The target was a C-type lectin domain-containing protein from a percomorph fish, and the sequence used may be a single domain of it. Its site consisted of short stretches of strand and their surrounding loops, with both hydrophobic and polar side chains.

Target sequence: DFSFHCFTVKRTGLTWNEAQHNCRHLEHGSHLADLKTLEDQVFVSSHLLNHNNLLLLWTGLNDQKEEGQPRWSDGSSYNLTNTLMTLLPANQTDCFALQRNVTGPGYFLTPFFCSIPLPFICQYQSK

Starting binder, a nanobody: EVQLQASGGGLVQAGGSLRLSCAASGRTLLDYEVAWFRQAPGKEREFVTAIIVIFNVPSYTDSVKGRFTISRDNAKNTVYLEMNSLKPEDTAVYYCATAEWRPGEISEDEDDYDYWGQGTQVTVSS

In silico complex, binder last:
């Protein structure tokens, strides 16, 4: 595990729901990371690239409450123009992970089944 | 428990192509990370590529990026290594190996892999 800024990466493989629970126990107001802007995604990705073997991480983005309507951990709506994403969500792939780009640097958001255990990234609230 | 059979090696001229197969029995590869390692004569075994099978997410060592492609066929419970633009330095015995419970990441350390196939020889002539 490692931390930078307001983020902590947990390398334990947990389902999306378990990961969110784990994040919320780390500190009051903590949750799976809500990377709402390209700037946030680029910032996080730059730190993740220092760990070459870290290919997939859960984020706060999911559409478990309303299929096809992805929302961040805080309930705010997803905006495609503000994020890097490879695929639109399909039926049953309700949770989103950062996936390492195979052909170059960076990570992008990719939908997966929420029940699959993955490493994850937690976000602390700012002081 | 999973049993692995690597095949598809052979002799090829530099610039040529080969396709290796790693077929599994006993358990589905969907629960596993599958990696290819290679060992040239007199050298230590080195990591080449891996795939997180359930997600179809690959990773490659720098020396093979753009030339090798790892892929899966879930129906055949098989992982493939498609090797293009082969060079004499790619000559080695190639091994496939699996590890459980590393979802979302791979290891380049051979000691982290639990099950190993028999090697298949790849020879690239100049």
């Amino acid at each position: 595990d490692f931390s930078f800024h307001c983020f902590t990466v947990k390398r334990t493989g947990l389902t999306w729901n378990e990961a969110q629970h784990n994040c919320r126990h780390l500190e009051h107001g903590s949750h799976l990371a809500d990377l709402k802007t390209l700037e946030d995604q680029v910032f996080v990705s730059s730190h993740l690239l220092n760990h070459n073997n870290l290919l997939l991480l859960w984020t706060g983005l999911n559409d478990q409450k309303e299929e096809g309507q992805p929302r961040w951990s805080d309930g705010s709506s997803y905006n495609l123009t503000n994020t890097l994403m490879t695929l639109l969500p399909a039926n049953q792939t309700d949770c989103f992970a950062l996936q390492r780009n195979v052909t170059g640097p960076g990570y992008f958001l990719t939908p997966f089944f929420c029940s699959i255990p993955l490493p994850f990234i937690c976000q602390y609230q700012s002081k | 428990e999973v049993q692995l059979q690597a095949s598809g090696g052979g002799l090829v001229q530099a610039g040529g192509s080969l396709r290796l197969s790693c077929a599994a029995s006993g358990r589905t590869l969907l629960d596993y990370e599958v990696a290819w390692f290679r060992q040239a004569p007199g050298k230590e075994r080195e990591f080449v590529t891996a795939i997180i099978v359930i997600f179809n997410v690959p990773s490659y060592t720098d020396s093979v990026k753009g030339r090798f492609t790892i892929s899966r066929d879930n129906a055949k419970n098989t992982v493939y290594l498609e090797m293009n633009s082969l060079k004499p330095e790619d000559t080695a015995v190639y091994y496939c190996a699996t590890a459980e419970w590393r979802p979302g990441e791979i290891s380049e350390d051979e000691d982290d892999y639990d099950y190993w196939g028999q090697g298949t020889q790849v020879t690239v002539s100049s």

All structures and binding effects here came from computation, not measurement. Each mutant was compared with its parent, the best design up to that point, and every mutation was in the binder.

## Mutant 1: position 106

Changing isoleucine 106 to glutamine, in CDR3, was predicted to destabilize the complex. A hydrophobic side chain became polar, but neither parent nor mutant could be placed reliably on the target, so contacts offered no explanation.

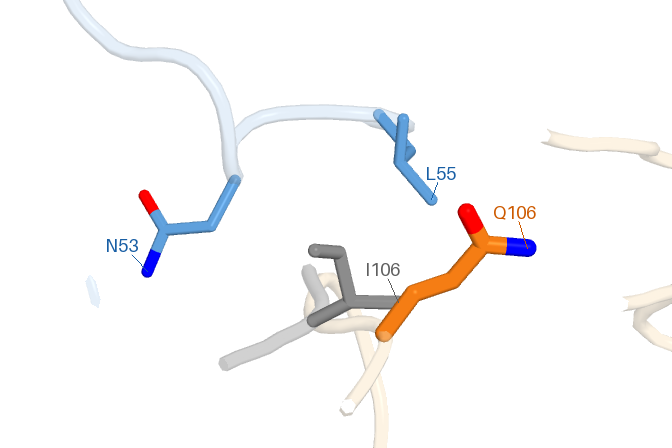
Isoleucine 106 to glutamine, with the old side chain gray, the new one orange, and target Asn53 and Leu55 blue. The close-ups each come from a single predicted structure, whose polar contacts are dashed; the text goes by what most predictions agree on, which may be fewer bonds.

## Mutant 2: positions 57 and 58

Valine 57 to proline with proline 58 to valine was computed to reduce affinity. This shifted a rigid proline one place along CDR2, and the binding geometry remained uncertain.

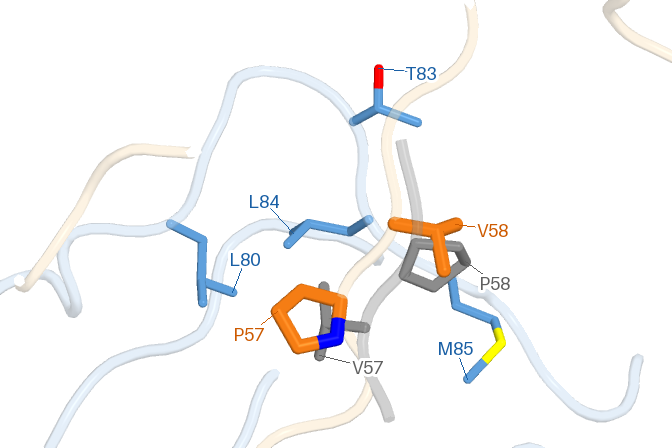
Valine 57 to proline and proline 58 to valine, with target Leu80, Thr83, Leu84 and Met85, the parent overlaid on the mutant's pose.

## Mutant 3: position 107

The modelled grip of the serine 107 to proline mutant loosened. Proline restricts the backbone and removes its amide hydrogen, which may have suited CDR3 poorly, though there was no dependable pose to check.

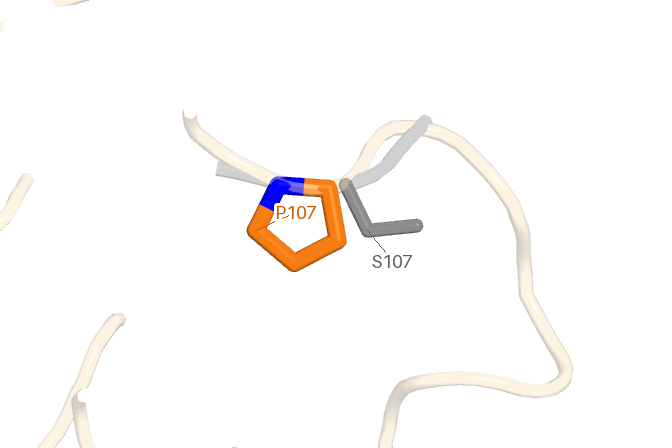
Serine 107 to proline, the parent overlaid on the mutant's pose, with no target residue nearby.

## Mutant 4: positions 103 and 104

With proline 103 to valine and glycine 104 to histidine, the predicted hold weakened. The pair altered both flexibility and bulk in CDR3. The pose stayed unresolved, and neither mutation could be blamed alone.

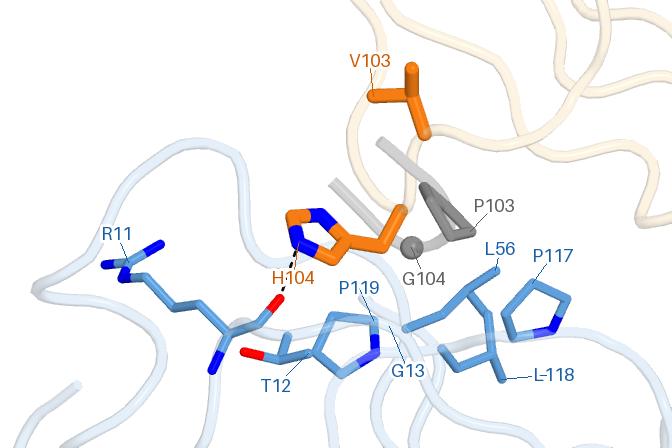
Proline 103 to valine and glycine 104 to histidine, with target residues including Arg11, Gly13, Leu56 and Pro117.

## Mutant 5: positions 57 and 103

With valine 57 to leucine and proline 103 to glycine, computed recognition of the target was poorer. A larger CDR2 side chain and a freer CDR3 backbone still gave no trustworthy contacts to interpret.

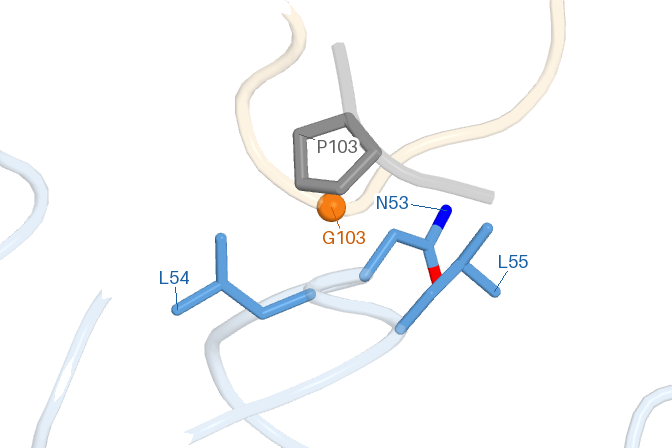
Proline 103 to glycine, with target Asn53, Leu54 and Leu55, the parent overlaid on the mutant's pose.

## Mutant 6: position 108

With glutamate 108 to leucine in place, the binder was expected to bind worse. CDR3 traded a negative charge for a hydrophobic group, but without a settled pose the cause was unclear.

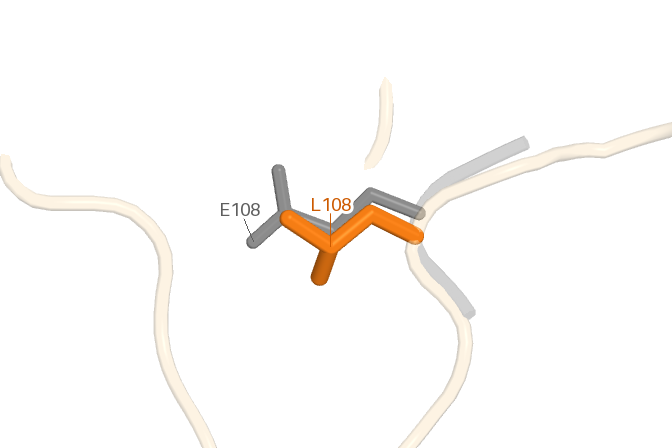
Glutamate 108 to leucine, the parent overlaid on the mutant's pose, with no target residue in range.

## Mutant 7: position 105

Glutamate 105 to valine destabilized the modelled complex. Removing this CDR3 carboxylate might have cost a polar interaction, although neither design was positioned well enough to tell. The starting design remained the parent.

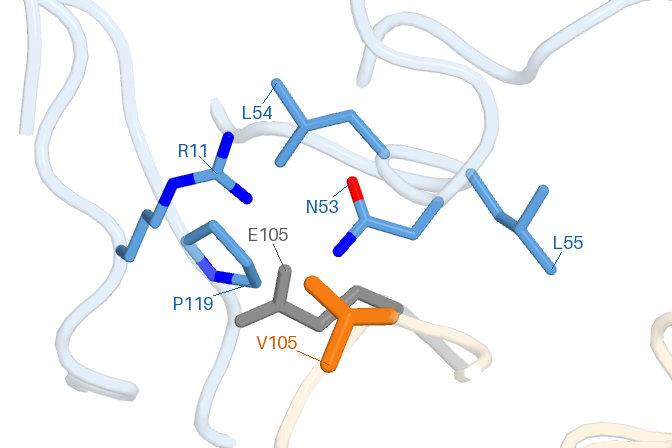
Glutamate 105 to valine, with target Arg11, Asn53, Leu54, Leu55 and Pro119.

## Mutant 8: positions 55 and 59

Phenylalanine 55 to isoleucine with serine 59 to glycine greatly enhanced predicted affinity. The binder now had a well-defined pose, in which its Ile55 rested against target Ile116 and its Gly59 grazed target Leu55.

Both mutations made CDR2 side chains smaller. A branched aliphatic group may have fitted this hydrophobic patch better than an aromatic ring, while glycine may have supplied room or backbone freedom. Their contributions could not be separated. This mutant became the parent.

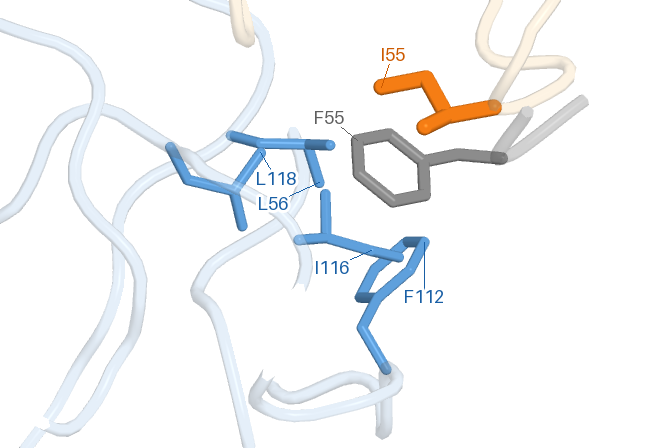
Phenylalanine 55 to isoleucine, with target Leu56, Phe112, Ile116 and Leu118.

## Mutant 9: positions 52 and 108

With isoleucine 52 to leucine and glutamate 108 to leucine, the computed grip tightened. In CDR2, Ile52 had only brushed target Leu55, whereas Leu52 nestled against it, perhaps because leucine branches farther from the backbone. In CDR3, Glu108 had lightly touched target Asn52, and Leu108 skimmed both Asn52 and Asn53.

Leu108 alone had been unfavorable in the starting design, so either Leu52 supplied the gain or the effect of Leu108 depended on its surroundings. Both were carried forward.

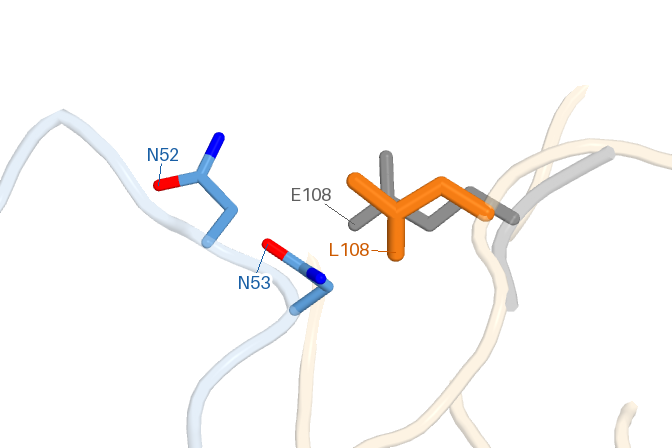
Glutamate 108 to leucine, with target Asn52 and Asn53.

## Mutant 10: positions 52 and 104

With leucine 52 to isoleucine and glycine 104 to alanine, the predicted hold loosened sharply. In the parent, Leu52 lay against target Leu55, and Gly104 formed backbone-to-backbone hydrogen bonds with target Leu55 and Leu56. The mutant no longer had a reliable pose.

Ile52 had allowed a defined pose in mutant 8, so suspicion fell on alanine: where backbones approach so closely, even a methyl group can intrude.

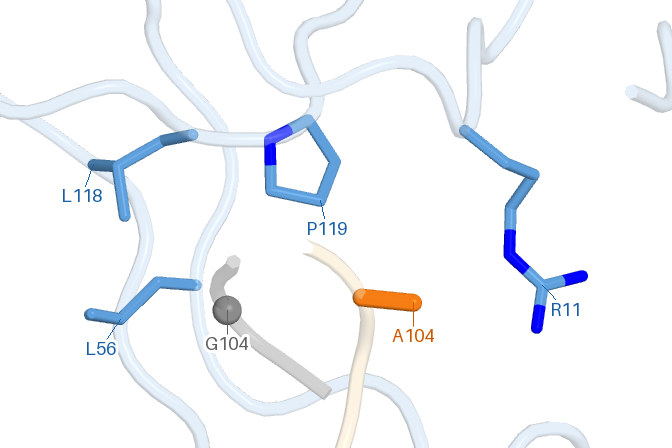
Glycine 104 to alanine, overlaid on the parent's pose, with target Arg11, Leu56, Leu118 and Pro119.

## Mutant 11: position 54

In the isoleucine 54 to leucine mutant, modelled recognition was essentially intact. Neither side chain at this CDR2 position made lasting contact with the target, which probably explained the indifference. The parent was retained.

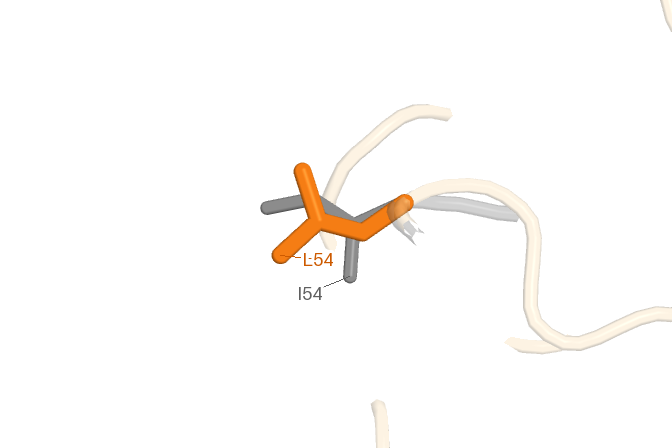
Isoleucine 54 to leucine, with no target residue close enough to draw.

## Mutant 12: positions 52 and 104

With leucine 52 to isoleucine and glycine 104 to arginine, the binder was expected to bind far worse. The parent's Leu52 packing and Gly104 hydrogen bonds gave way to an uncertain pose. Long, charged arginine plausibly fitted badly beside target Leu56, although the accompanying reversion again prevented a clean attribution.

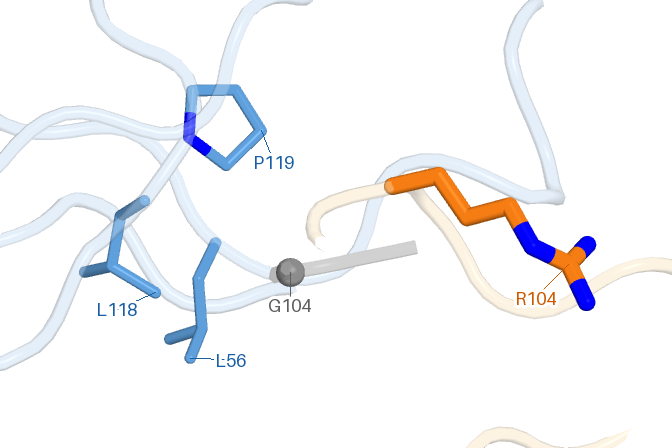
Glycine 104 to arginine, overlaid on the parent's pose, with target Leu56, Leu118 and Pro119.

## Mutant 13: position 101

Tryptophan 101 to tyrosine was predicted to stabilize the complex. Both aromatic residues made only glancing contact with target Pro117, so the contacts did not explain the gain. The smaller ring may have sat more comfortably within CDR3. This mutant became the parent.

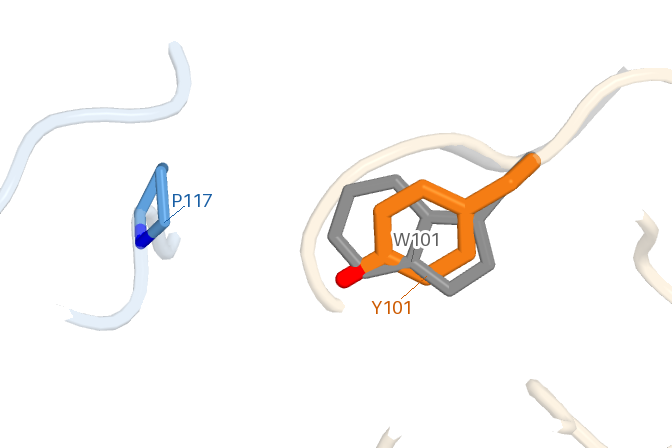
Tryptophan 101 to tyrosine, with target Pro117.

## Mutant 14: positions 54 and 107

Isoleucine 54 to leucine with serine 107 to proline strongly reduced computed affinity. Neither position consistently touched the target before or after, yet the binder's framework Lys65 lost its packing against target Gly104.

Because Leu54 had been neutral earlier, proline was the likelier cause. It may have distorted the neighboring CDR3 backbone and shifted how the whole binder sat.

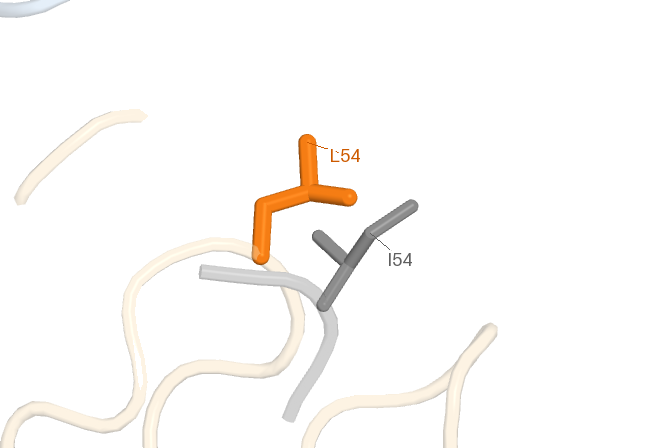
Isoleucine 54 to leucine, with no target residue nearby.

## Mutant 15: position 54

With isoleucine 54 to leucine alone, the predicted hold was about unchanged. The position again stayed out of steady contact, and Ile54 was kept. Since this mutant shared its parent with mutant 14, it tied that loss to the addition of Pro107.

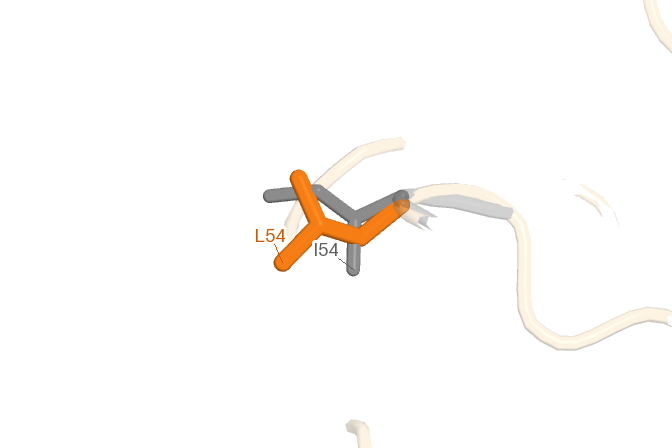
Isoleucine 54 to leucine, with no target residue within drawing distance.

## Mutant 16: positions 104 and 108

With glycine 104 to proline and leucine 108 to isoleucine, computed recognition was far poorer. The parent's Gly104 had hydrogen-bonded to target Leu55 and Leu56, and its Leu108 leaned on target Asn52, but the mutant could not be placed with confidence. Proline cannot donate a backbone hydrogen bond, making it the likelier cause, though Ile108 may have contributed.

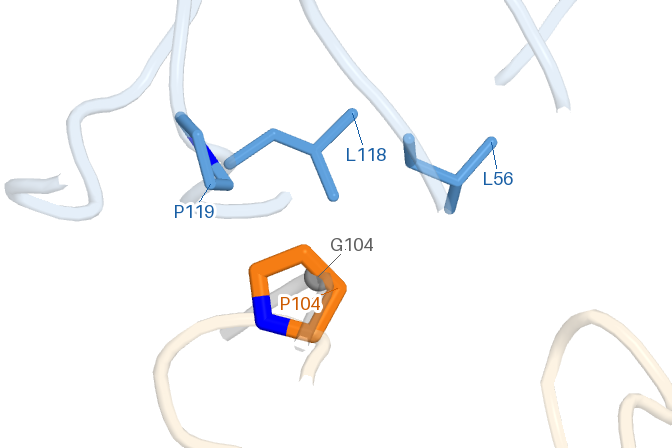
Glycine 104 to proline, with target Leu56, Leu118 and Pro119.

## The resulting design

Mutant 13 was the best overall, with a confidently modelled interface and far better predicted binding than the start. It carried the new residues Leu52, Ile55, Gly59, Tyr101 and Leu108.

Final sequence: EVQLQASGGGLVQAGGSLRLSCAASGRTLLDYEVAWFRQAPGKEREFVTAILVIINVPGYTDSVKGRFTISRDNAKNTVYLEMNSLKPEDTAVYYCATAEYRPGEISLDEDDYDYWGQGTQVTVSS

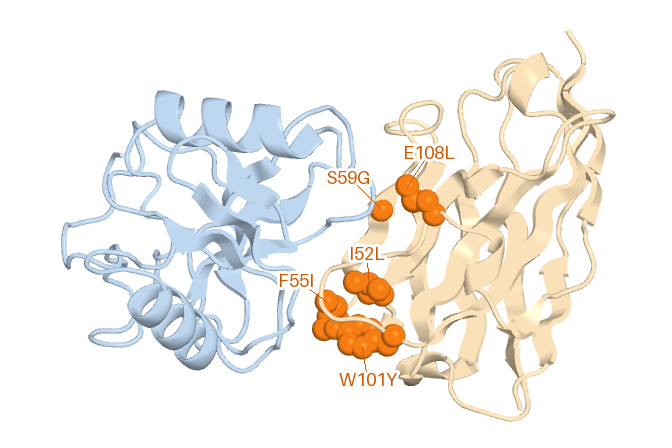
The final complex, with the target pale blue, the binder pale orange, and side chains that differ from the start as orange spheres.

## What the target wanted

The predictions favored aliphatic side chains in CDR2: Leu52 against target Leu55, Ile55 against target Ile116, and Val57 among target Leu55, Leu56 and Phe112, with a small Gly59 alongside. Binder Pro58, Tyr60 and Lys65 met target Val102, and Lys65 also hydrogen-bonded to that loop's backbone, despite the like charge of nearby target Arg100.

In CDR3, they favored backbone pairing, from Gly104 to target Leu55 and Leu56 and from Ile106 to target Asn53. Around it, Pro103 lay against target Gly13 and Pro117, acidic Glu105 formed a salt bridge with target Arg11, and hydrophobic Ile106 and Leu108 rested on target Leu55 and Asn52, respectively. Tyrosine was preferred to tryptophan at binder position 101.

The predictions argued against proline at binder position 107 and against replacing the binder's Gly104, although that glycine was only ever changed alongside another residue. Overall, they favored close hydrophobic packing beside a CDR3 backbone left free to pair with the target.